Fitting a nanobody to 1,4-dihydroxy-6-naphthoate synthase

An aspartate sits on a helix of 1,4-dihydroxy-6-naphthoate synthase from Bacillales, offering a negative charge close to lysines and greasy side chains. This patch is the target for a 114-residue nanobody. All structures and outcomes here come from a computer model, and none has been tested in the lab.

The target, possibly one domain of the enzyme: MESQYDLFTKIFLDTDQEKTSVVETVSMIAKGSVTGSTILTEQAEIFIFNNGDFFEEKRNQGSDEFLYYRYYLDIEPIEDVDEKVYIAEISKLLAKLWDSGFKAIASCDFEDEFPRKGGYNFEER

The starting nanobody: DVQLQESGGGLVQAGGSLRLSCAASGSISDFFFVGWWRQAPGKEREFVARITSSGLTVLADSVKGRFTISIDSAENTLALQMNRLKPEDTAVYYCFALDDLTYWGQGTQVTVSS

Backbone model:
């Protein structure tokens, strides 16, 4: 029997764009409604934060560079969401973020289900 | 199914200009945004620029002040005006359009000689 994942998903996100531009772009590609820095979709709430650990000199260096990206998204599933639907929609979001010119790395219990295993395999880009 | 076709690439001396065009089989205004990526031999793809249907633009820092992205609604084409070209701009340039999916063109070669 497959155990239920904890569906909470964090996406570390890097860009030189301002937070307001990031919110607008994410809401567009996720097809969500914006309230402040929160985006509501059919499957999830997406919260966008400045990363207090942002560090210019480290965000492009090494396998842990994502810890120093400018932003992160915390993504919480809505109540009673279908797990497969949620994972598929976050996978689409992640791919669109890459195609939009962001660096993005997903961290969650099921990141191996995502394209490029959440972004840790950069060579497949 | 959306098809994108780039044109306008070629060989140009450093300091010169080129204008790339991208024609789409569907209406460009139906996408969230359209834009350009590029890839030099042996390097990862690099974001260049994108523009929304409302005209909001994002350009990579490496091309700001030199490149301009625009949509010609009457011709249903996306354009990239590239000025003050540098050898580092040498790459295959790909048009892209994004809505629920990302659609890619075949690419056009830009070569900037010193």
């Amino acid at each position: 029997m497959e155990s239920q994942y904890d569906l909470f998903t964090k996406i570390f996100l890097d860009t030189d764009q301002e937070k307001t531009s990031v919110v607008e772009t994410v809401s567009m590609i996720a097809k969500g409604s914006v309230t402040g820095s929160t985006i509501l979709t059919e499957q999830a709430e997406i919260f966008i934060f400045n990363n207090g650990d942002f560090f210019e000199e480290k965000r492009n260096q090494g396998s842990d560079e994502f810890l120093y990206y400018r932003y992160y998204l915390d993504i919480e599933p809505i109540e009673d969401v279908d797990e497969k639907v949620y994972i598929a929609e976050i996978s689409k979001l992640l791919a669109k973020l890459w195609d939009s010119g962001f660096k993005a790395i997903a961290s969650c219990d099921f990141e191996d289900e995502f394209p490029r295993k959440g972004g840790y395999n950069f060579e497949e880009r | 199914d959306v098809q994108l076709q780039e044109s306008g690439g070629g060989l140009v001396q450093a300091g010169g200009s080129l204008r790339l065009s991208c024609a789409a089989s569907g209406s460009i205004s139906d996408f969230f945004f359209v834009g350009w990526w590029r890839q030099a031999p042996g390097k990862e793809r690099e974001f260049v620029a994108r523009i929304t249907s409302s005209g909001l633009t994002v350009l990579a820092d490496s091309v700001k002040g030199r490149f301009t992205i625009s949509i010609d609604s009457a011709e249903n084409t996306l354009a990239l005006q590239m000025n003050r070209l540098k050898p580092e701009d040498t790459a295959v340039y790909y048009c892209f359009a994004l809505d629920d999916l990302t659609y890619w063109g075949q690419g056009t070669q830009v070569t900037v000689s010193s």

Numbering runs straight along each chain, with no antibody scheme. The aspartate is the target's D99, on a helical stretch with K96 and S100, and it faces the nanobody's framework and CDR3. Another target helix presents S21, E24, T25, M28 and I29, while loops supply T15, D16, Q17 and K31. Each round makes changes to the baseline, the best nanobody so far.

1. What happens with R50I in CDR2 and D100N in CDR3? The nanobody is predicted to bind far more weakly. In the baseline, its R50 hydrogen-bonds to the backbone of the target's S100, and its D100 forms salt bridges with the target's K31 and K96. Isoleucine cannot donate that hydrogen bond, and asparagine has no charge. The model cannot place this variant reliably, and either change could be responsible.

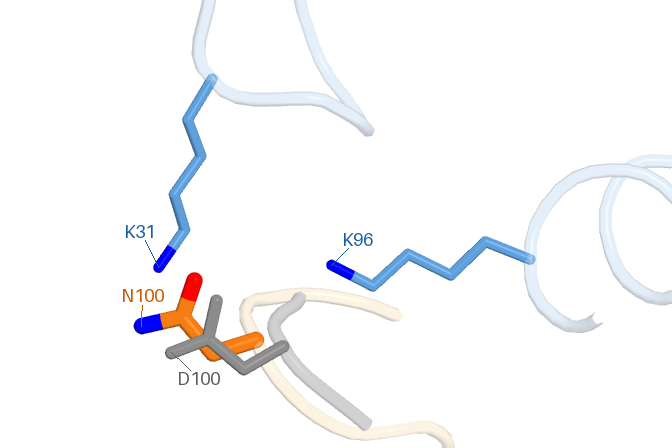
D100N near the target's K31 and K96, with the variant overlaid on the earlier pose, the old side chain in gray, the new one in orange and target residues in blue. Dashes in these pictures mark polar contacts in a single prediction; a bond that most other predictions lack is treated as absent in the text.

2. How do F32I and F33D fare together in CDR1? By the score, the pair is far inferior. The nanobody's F32 lies against the target's M28, I29 and K31, and isoleucine keeps M28 and I29. At position 33, aspartate trades the ring's contact with the target's I29 and S100 for a hydrogen bond to S100. New contacts appear in CDR2, but the nanobody's D100 loses its bridge to the target's K96. A charge beside greasy I29 is a plausible cost, though this round cannot separate the changes.

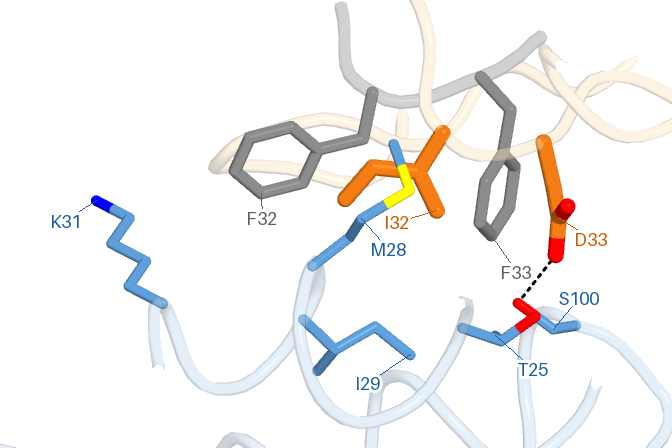
F32I and F33D with the target's T25, M28, I29, K31 and S100.

3. What about D100S alone? It is predicted to be very harmful. Serine is short and neutral, so it cannot replace the aspartate's salt bridges to the target's K31 and K96, and no reliable binding position emerges. This suggests that the lysines need an acidic partner, and that D100N could have been enough to cause the loss in round 1.

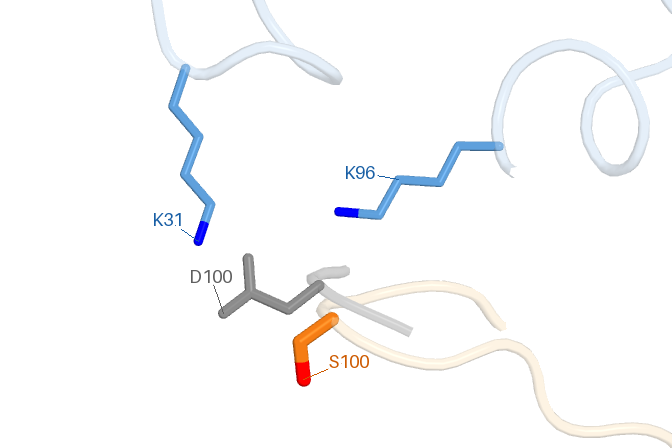
D100S with the target's K31 and K96.

4. What does T102L do in CDR3? Predicted binding becomes much weaker. The nanobody's T102 both rests against the target's D99 and hydrogen-bonds to it. Leucine is larger and has no hydroxyl, so it would offer only hydrocarbon to a charged group. That mismatch may be why the model fails to settle on a complex.

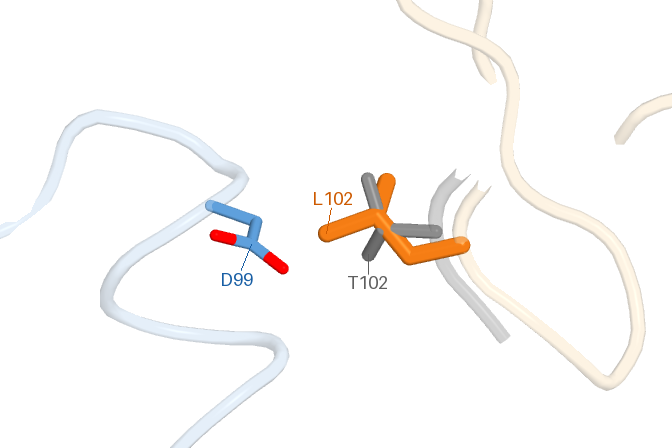
T102L beside the target's D99, with the variant overlaid on the earlier pose.

5. How does F32I behave by itself? This variant is predicted to bind more tightly, and it becomes the baseline. Where phenylalanine touches the target's M28, I29 and K31, isoleucine here touches only M28. A smaller, branched side chain may sit more comfortably against the helix, but the contacts do not explain the gain. The result does point to F33D as the likely problem in round 2.

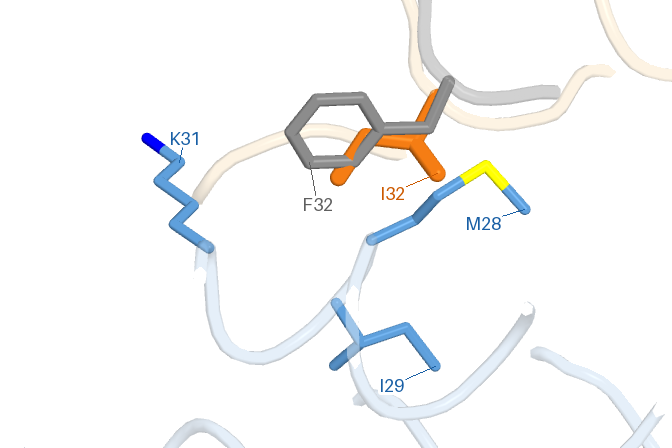
F32I with the target's M28, I29 and K31.

6. Next door, what comes of F33H? The change is predicted to be harmful. In the current baseline, the nanobody's F33 covers the target's T25, I29 and S100. Histidine hydrogen-bonds to S100 but gives up that packing, while the nanobody's R50 gains contact with the target's F102. As with aspartate, a polar bond seems to be poor payment for leaving I29.

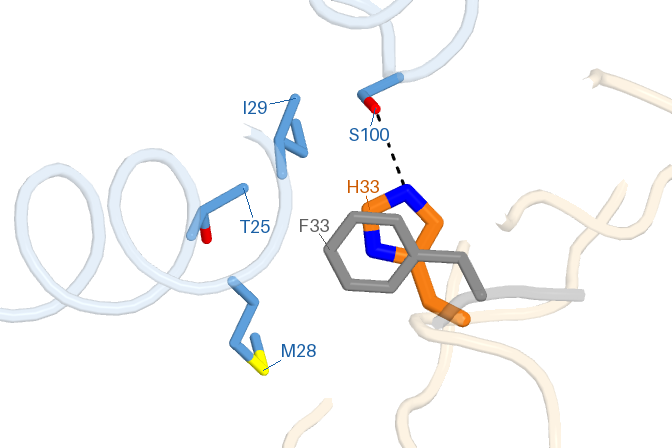
F33H with the target's T25, M28, I29 and S100.

7. What if I32F in CDR1 comes with L98Q in CDR3? The result is far inferior by the score, and the model gives no dependable arrangement of the two proteins. I32F undoes round 5 at the position facing the target's M28, so this is simply the starting nanobody plus L98Q. Since the start does dock, suspicion falls on the glutamine. The nanobody's L98 leans on the target's K96, and a leucine probably suits the lysine's hydrocarbon stem better than a polar amide does.

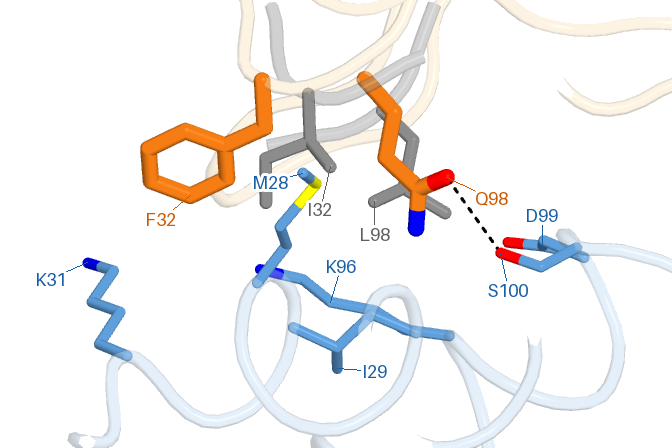
L98Q and I32F with the target's M28, I29, K31, K96, D99 and S100.

8. How do I32L and T102S compare with the baseline? Together they are predicted to bind more weakly. Leucine at 32 touches the target's I29 in place of M28, and serine at 102 keeps the hydrogen bond to the target's D99 but loses threonine's packing. Elsewhere, the nanobody's F33 comes away from the target's I29, its F47 leaves the target's S100, and its W37 loses a hydrogen bond to the backbone of the target's D99. Small differences in shape appear to spread across the interface, though neither change can be singled out.

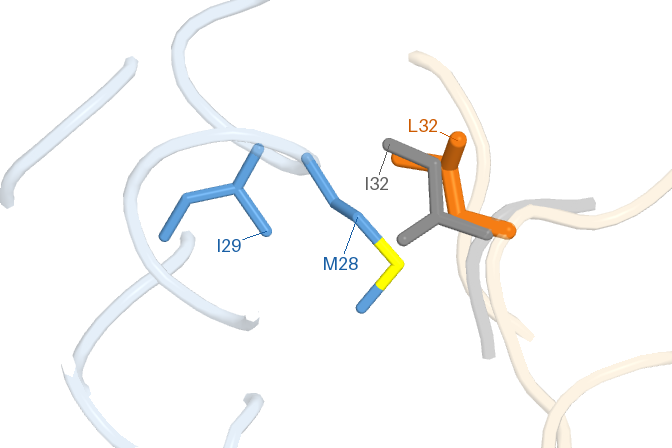
I32L with the target's M28 and I29.

9. What is the effect of F33T? It is predicted to be very harmful. Threonine makes no lasting contact with the target, whereas phenylalanine reaches T25, I29 and S100. CDR2 does gain contacts: R50 with the target's F102, L56 with its S21, and a hydrogen bond from S54 to its E24. These apparently cannot make up for a small, polar side chain that leaves I29.

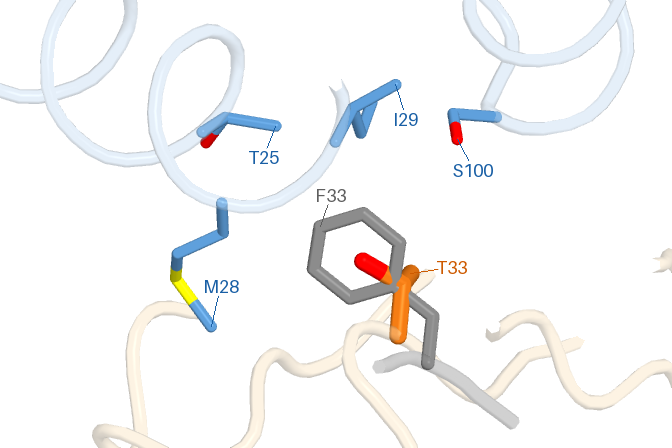
F33T with the target's T25, M28, I29 and S100.

10. Where does D100E land? The change is predicted to be harmless, with no clear gain, so the baseline keeps its aspartate. Glutamate preserves the salt bridges to the target's K31 and K96, and its longer side chain also reaches K92. Set beside the serine result, this suggests that the negative charge matters more than its exact reach.

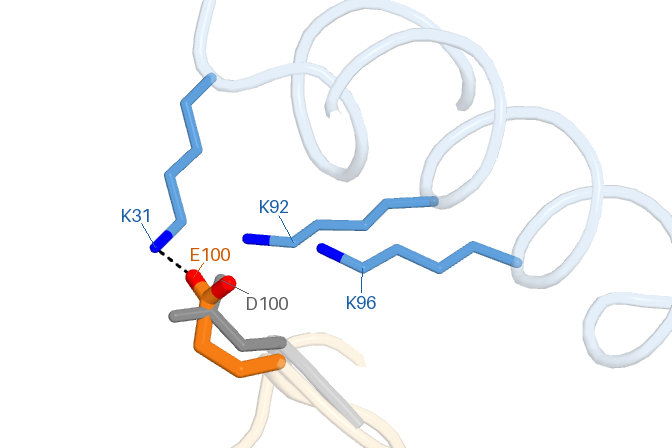
D100E with the target's K31, K92 and K96.

11. What follows from L98Q and D99W, both in CDR3? The nanobody is predicted to bind far more weakly, and its position on the target becomes uncertain. In the baseline, its L98 rests on the target's K96, and its own D99 hydrogen-bonds to that lysine through the backbone. Tryptophan could keep a backbone bond in principle, but its bulk might distort the loop. With L98Q already suspect, little can be concluded about D99W alone.

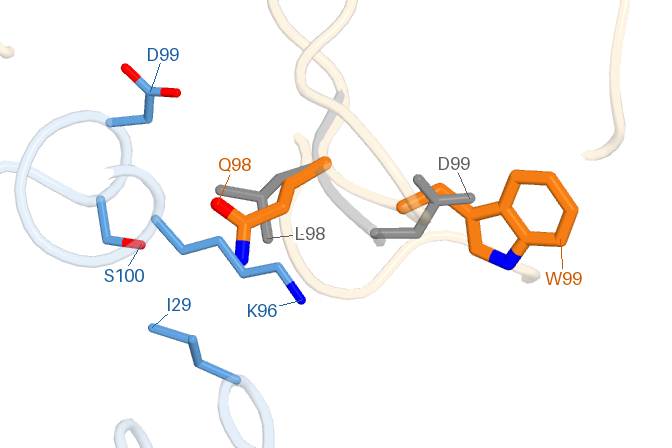
L98Q and D99W with the target's I29, K96, D99 and S100, the variant overlaid on the earlier pose.

12. What does L56P do in CDR2? The score is essentially unchanged, and the baseline stays. The nanobody's L56 only grazes the target's E24, and proline makes no consistent contact. A salt bridge appears between the nanobody's D99 and the target's K31, without a net benefit. In this baseline, position 56 seems to have little to lose.

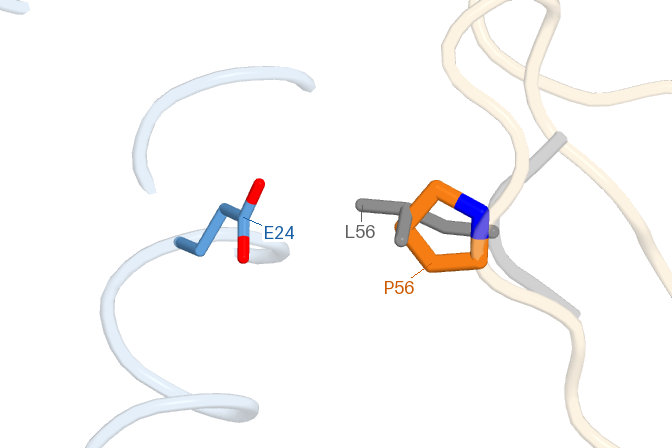
L56P with the target's E24.

13. What about F33I in CDR1 with V58Y in CDR2? The pair is superior by the score, and both changes join the baseline. Isoleucine gives up the target's T25 and S100 but stays against I29, which aspartate, histidine and threonine do not. Valine at 58 touches only the target's Q17, while the larger tyrosine lies along D16 and Q17 and hydrogen-bonds to the backbone of D16. The CDR2 contacts with the target's F102, E24 and S21 return, although round 9 shows that they are no guarantee of a gain. Either change, or both, may deserve the credit.

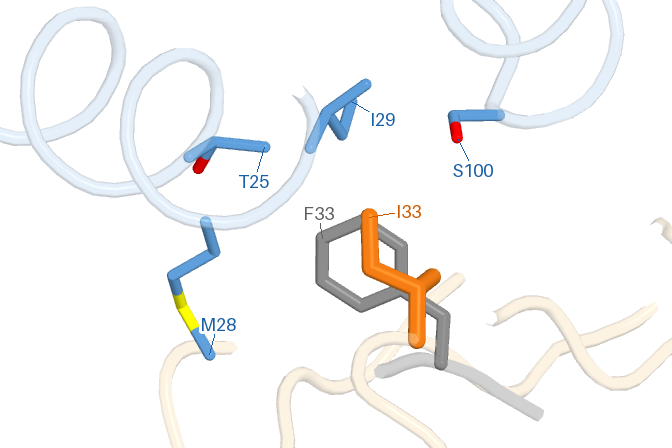
F33I with the target's T25, M28, I29 and S100.

14. How do T52D and Y58I play out in CDR2? They are predicted to weaken binding. Isoleucine at 58 keeps the target's Q17 but loses the packing and hydrogen bond at D16. Aspartate at 52 still touches the target's M28, as threonine does, but puts a charge against a nonpolar side chain. The nanobody's L56 and F96 also lose contact with the target's S21 and S100, respectively. Both changes offer a plausible reason for the drop.

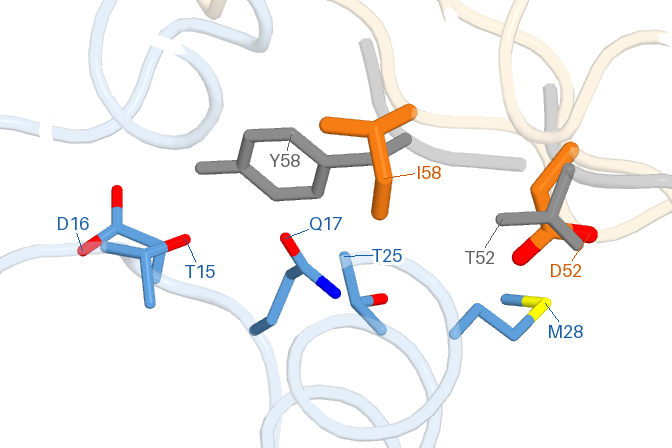
Y58I and T52D with the target's T15, D16, Q17, T25 and M28.

15. And Y58D combined with T102S? This variant is inferior by the score. Aspartate at 58 stays against the target's Q17 and hydrogen-bonds to T15, but lets go of D16. This time serine at 102 keeps both kinds of contact with the target's D99. The nanobody gains other contacts, including a salt bridge from its K64 to the target's D16, while its D99 loses the backbone bond to the target's K96. Losing the tyrosine is a reasonable explanation, but T102S also appears in the weaker design of round 8.

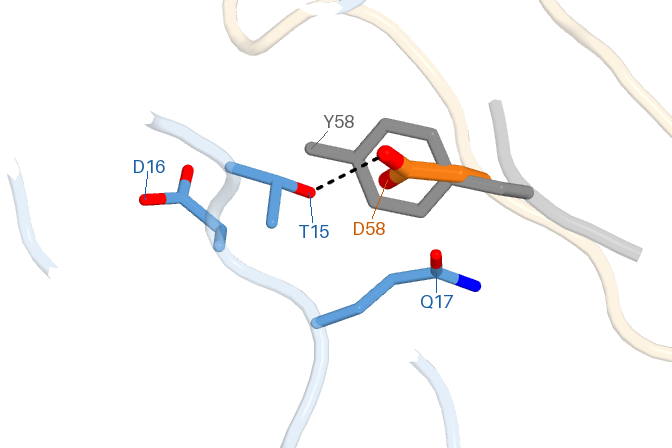
Y58D with the target's T15, D16 and Q17.

16. What results from L56Q with T102I? The combination is predicted to be harmful. Glutamine at 56 keeps leucine's contact with the target's S21 and adds hydrogen bonds to Q17, E24 and T25. Isoleucine at 102 still rests on the target's D99 but cannot hydrogen-bond to it. The missing hydroxyl would fit the loss seen with T102L, although glutamine's own effect remains unknown.

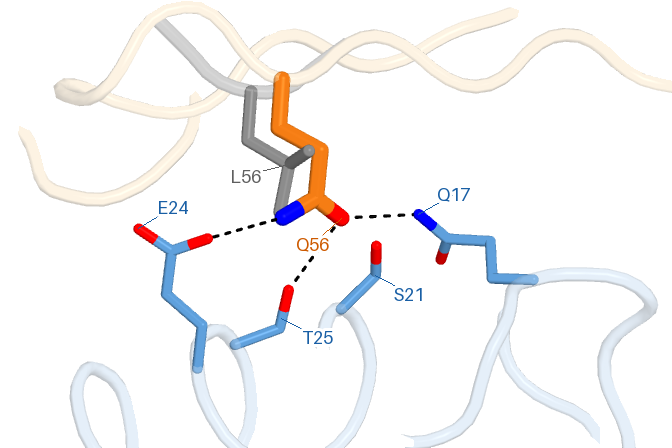
L56Q with the target's Q17, S21, E24 and T25.

The best design is the baseline from round 13, carrying F32I, F33I and V58Y. It is far superior to the start by the score, and the model is confident in its interface.

The final nanobody: DVQLQESGGGLVQAGGSLRLSCAASGSISDFIIVGWWRQAPGKEREFVARITSSGLTYLADSVKGRFTISIDSAENTLALQMNRLKPEDTAVYYCFALDDLTYWGQGTQVTVSS

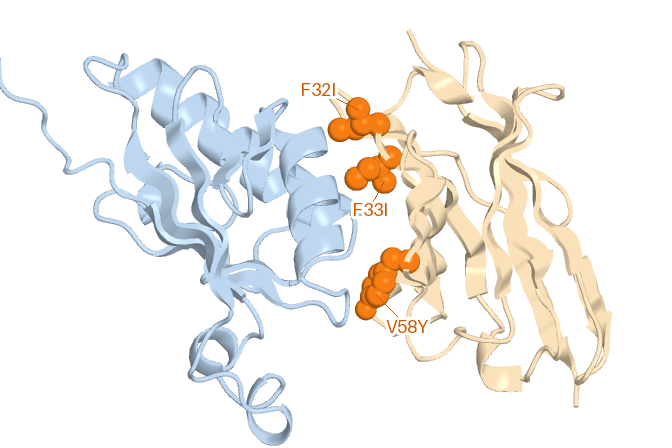
The whole final complex, with the target in pale blue, the nanobody in pale orange and the side chains that differ from the start as orange spheres.

So what does this target want? Against its M28 and I29, the predictions favor hydrophobic side chains at nanobody positions 32 and 33, with isoleucine at both in the best design. Along its D16 and Q17, they favor tyrosine at 58, though that evidence comes only from paired changes. Near its K31 and K96, they favor an acid at 100, either aspartate or glutamate, and leucine at 98.

Around the target's D99, the predictions favor threonine at 102, which supplies both a hydroxyl and a close fit. The nanobody's W37, F47 and R50 hold the target's D99, S100 and G101 in the final model, but none is tested alone. The things to avoid are polar residues at 33, glutamine at 98, a neutral residue at 100 and a purely greasy one at 102. New hydrogen bonds often come with weaker predicted binding here, so check what a change gives up before trusting what it adds.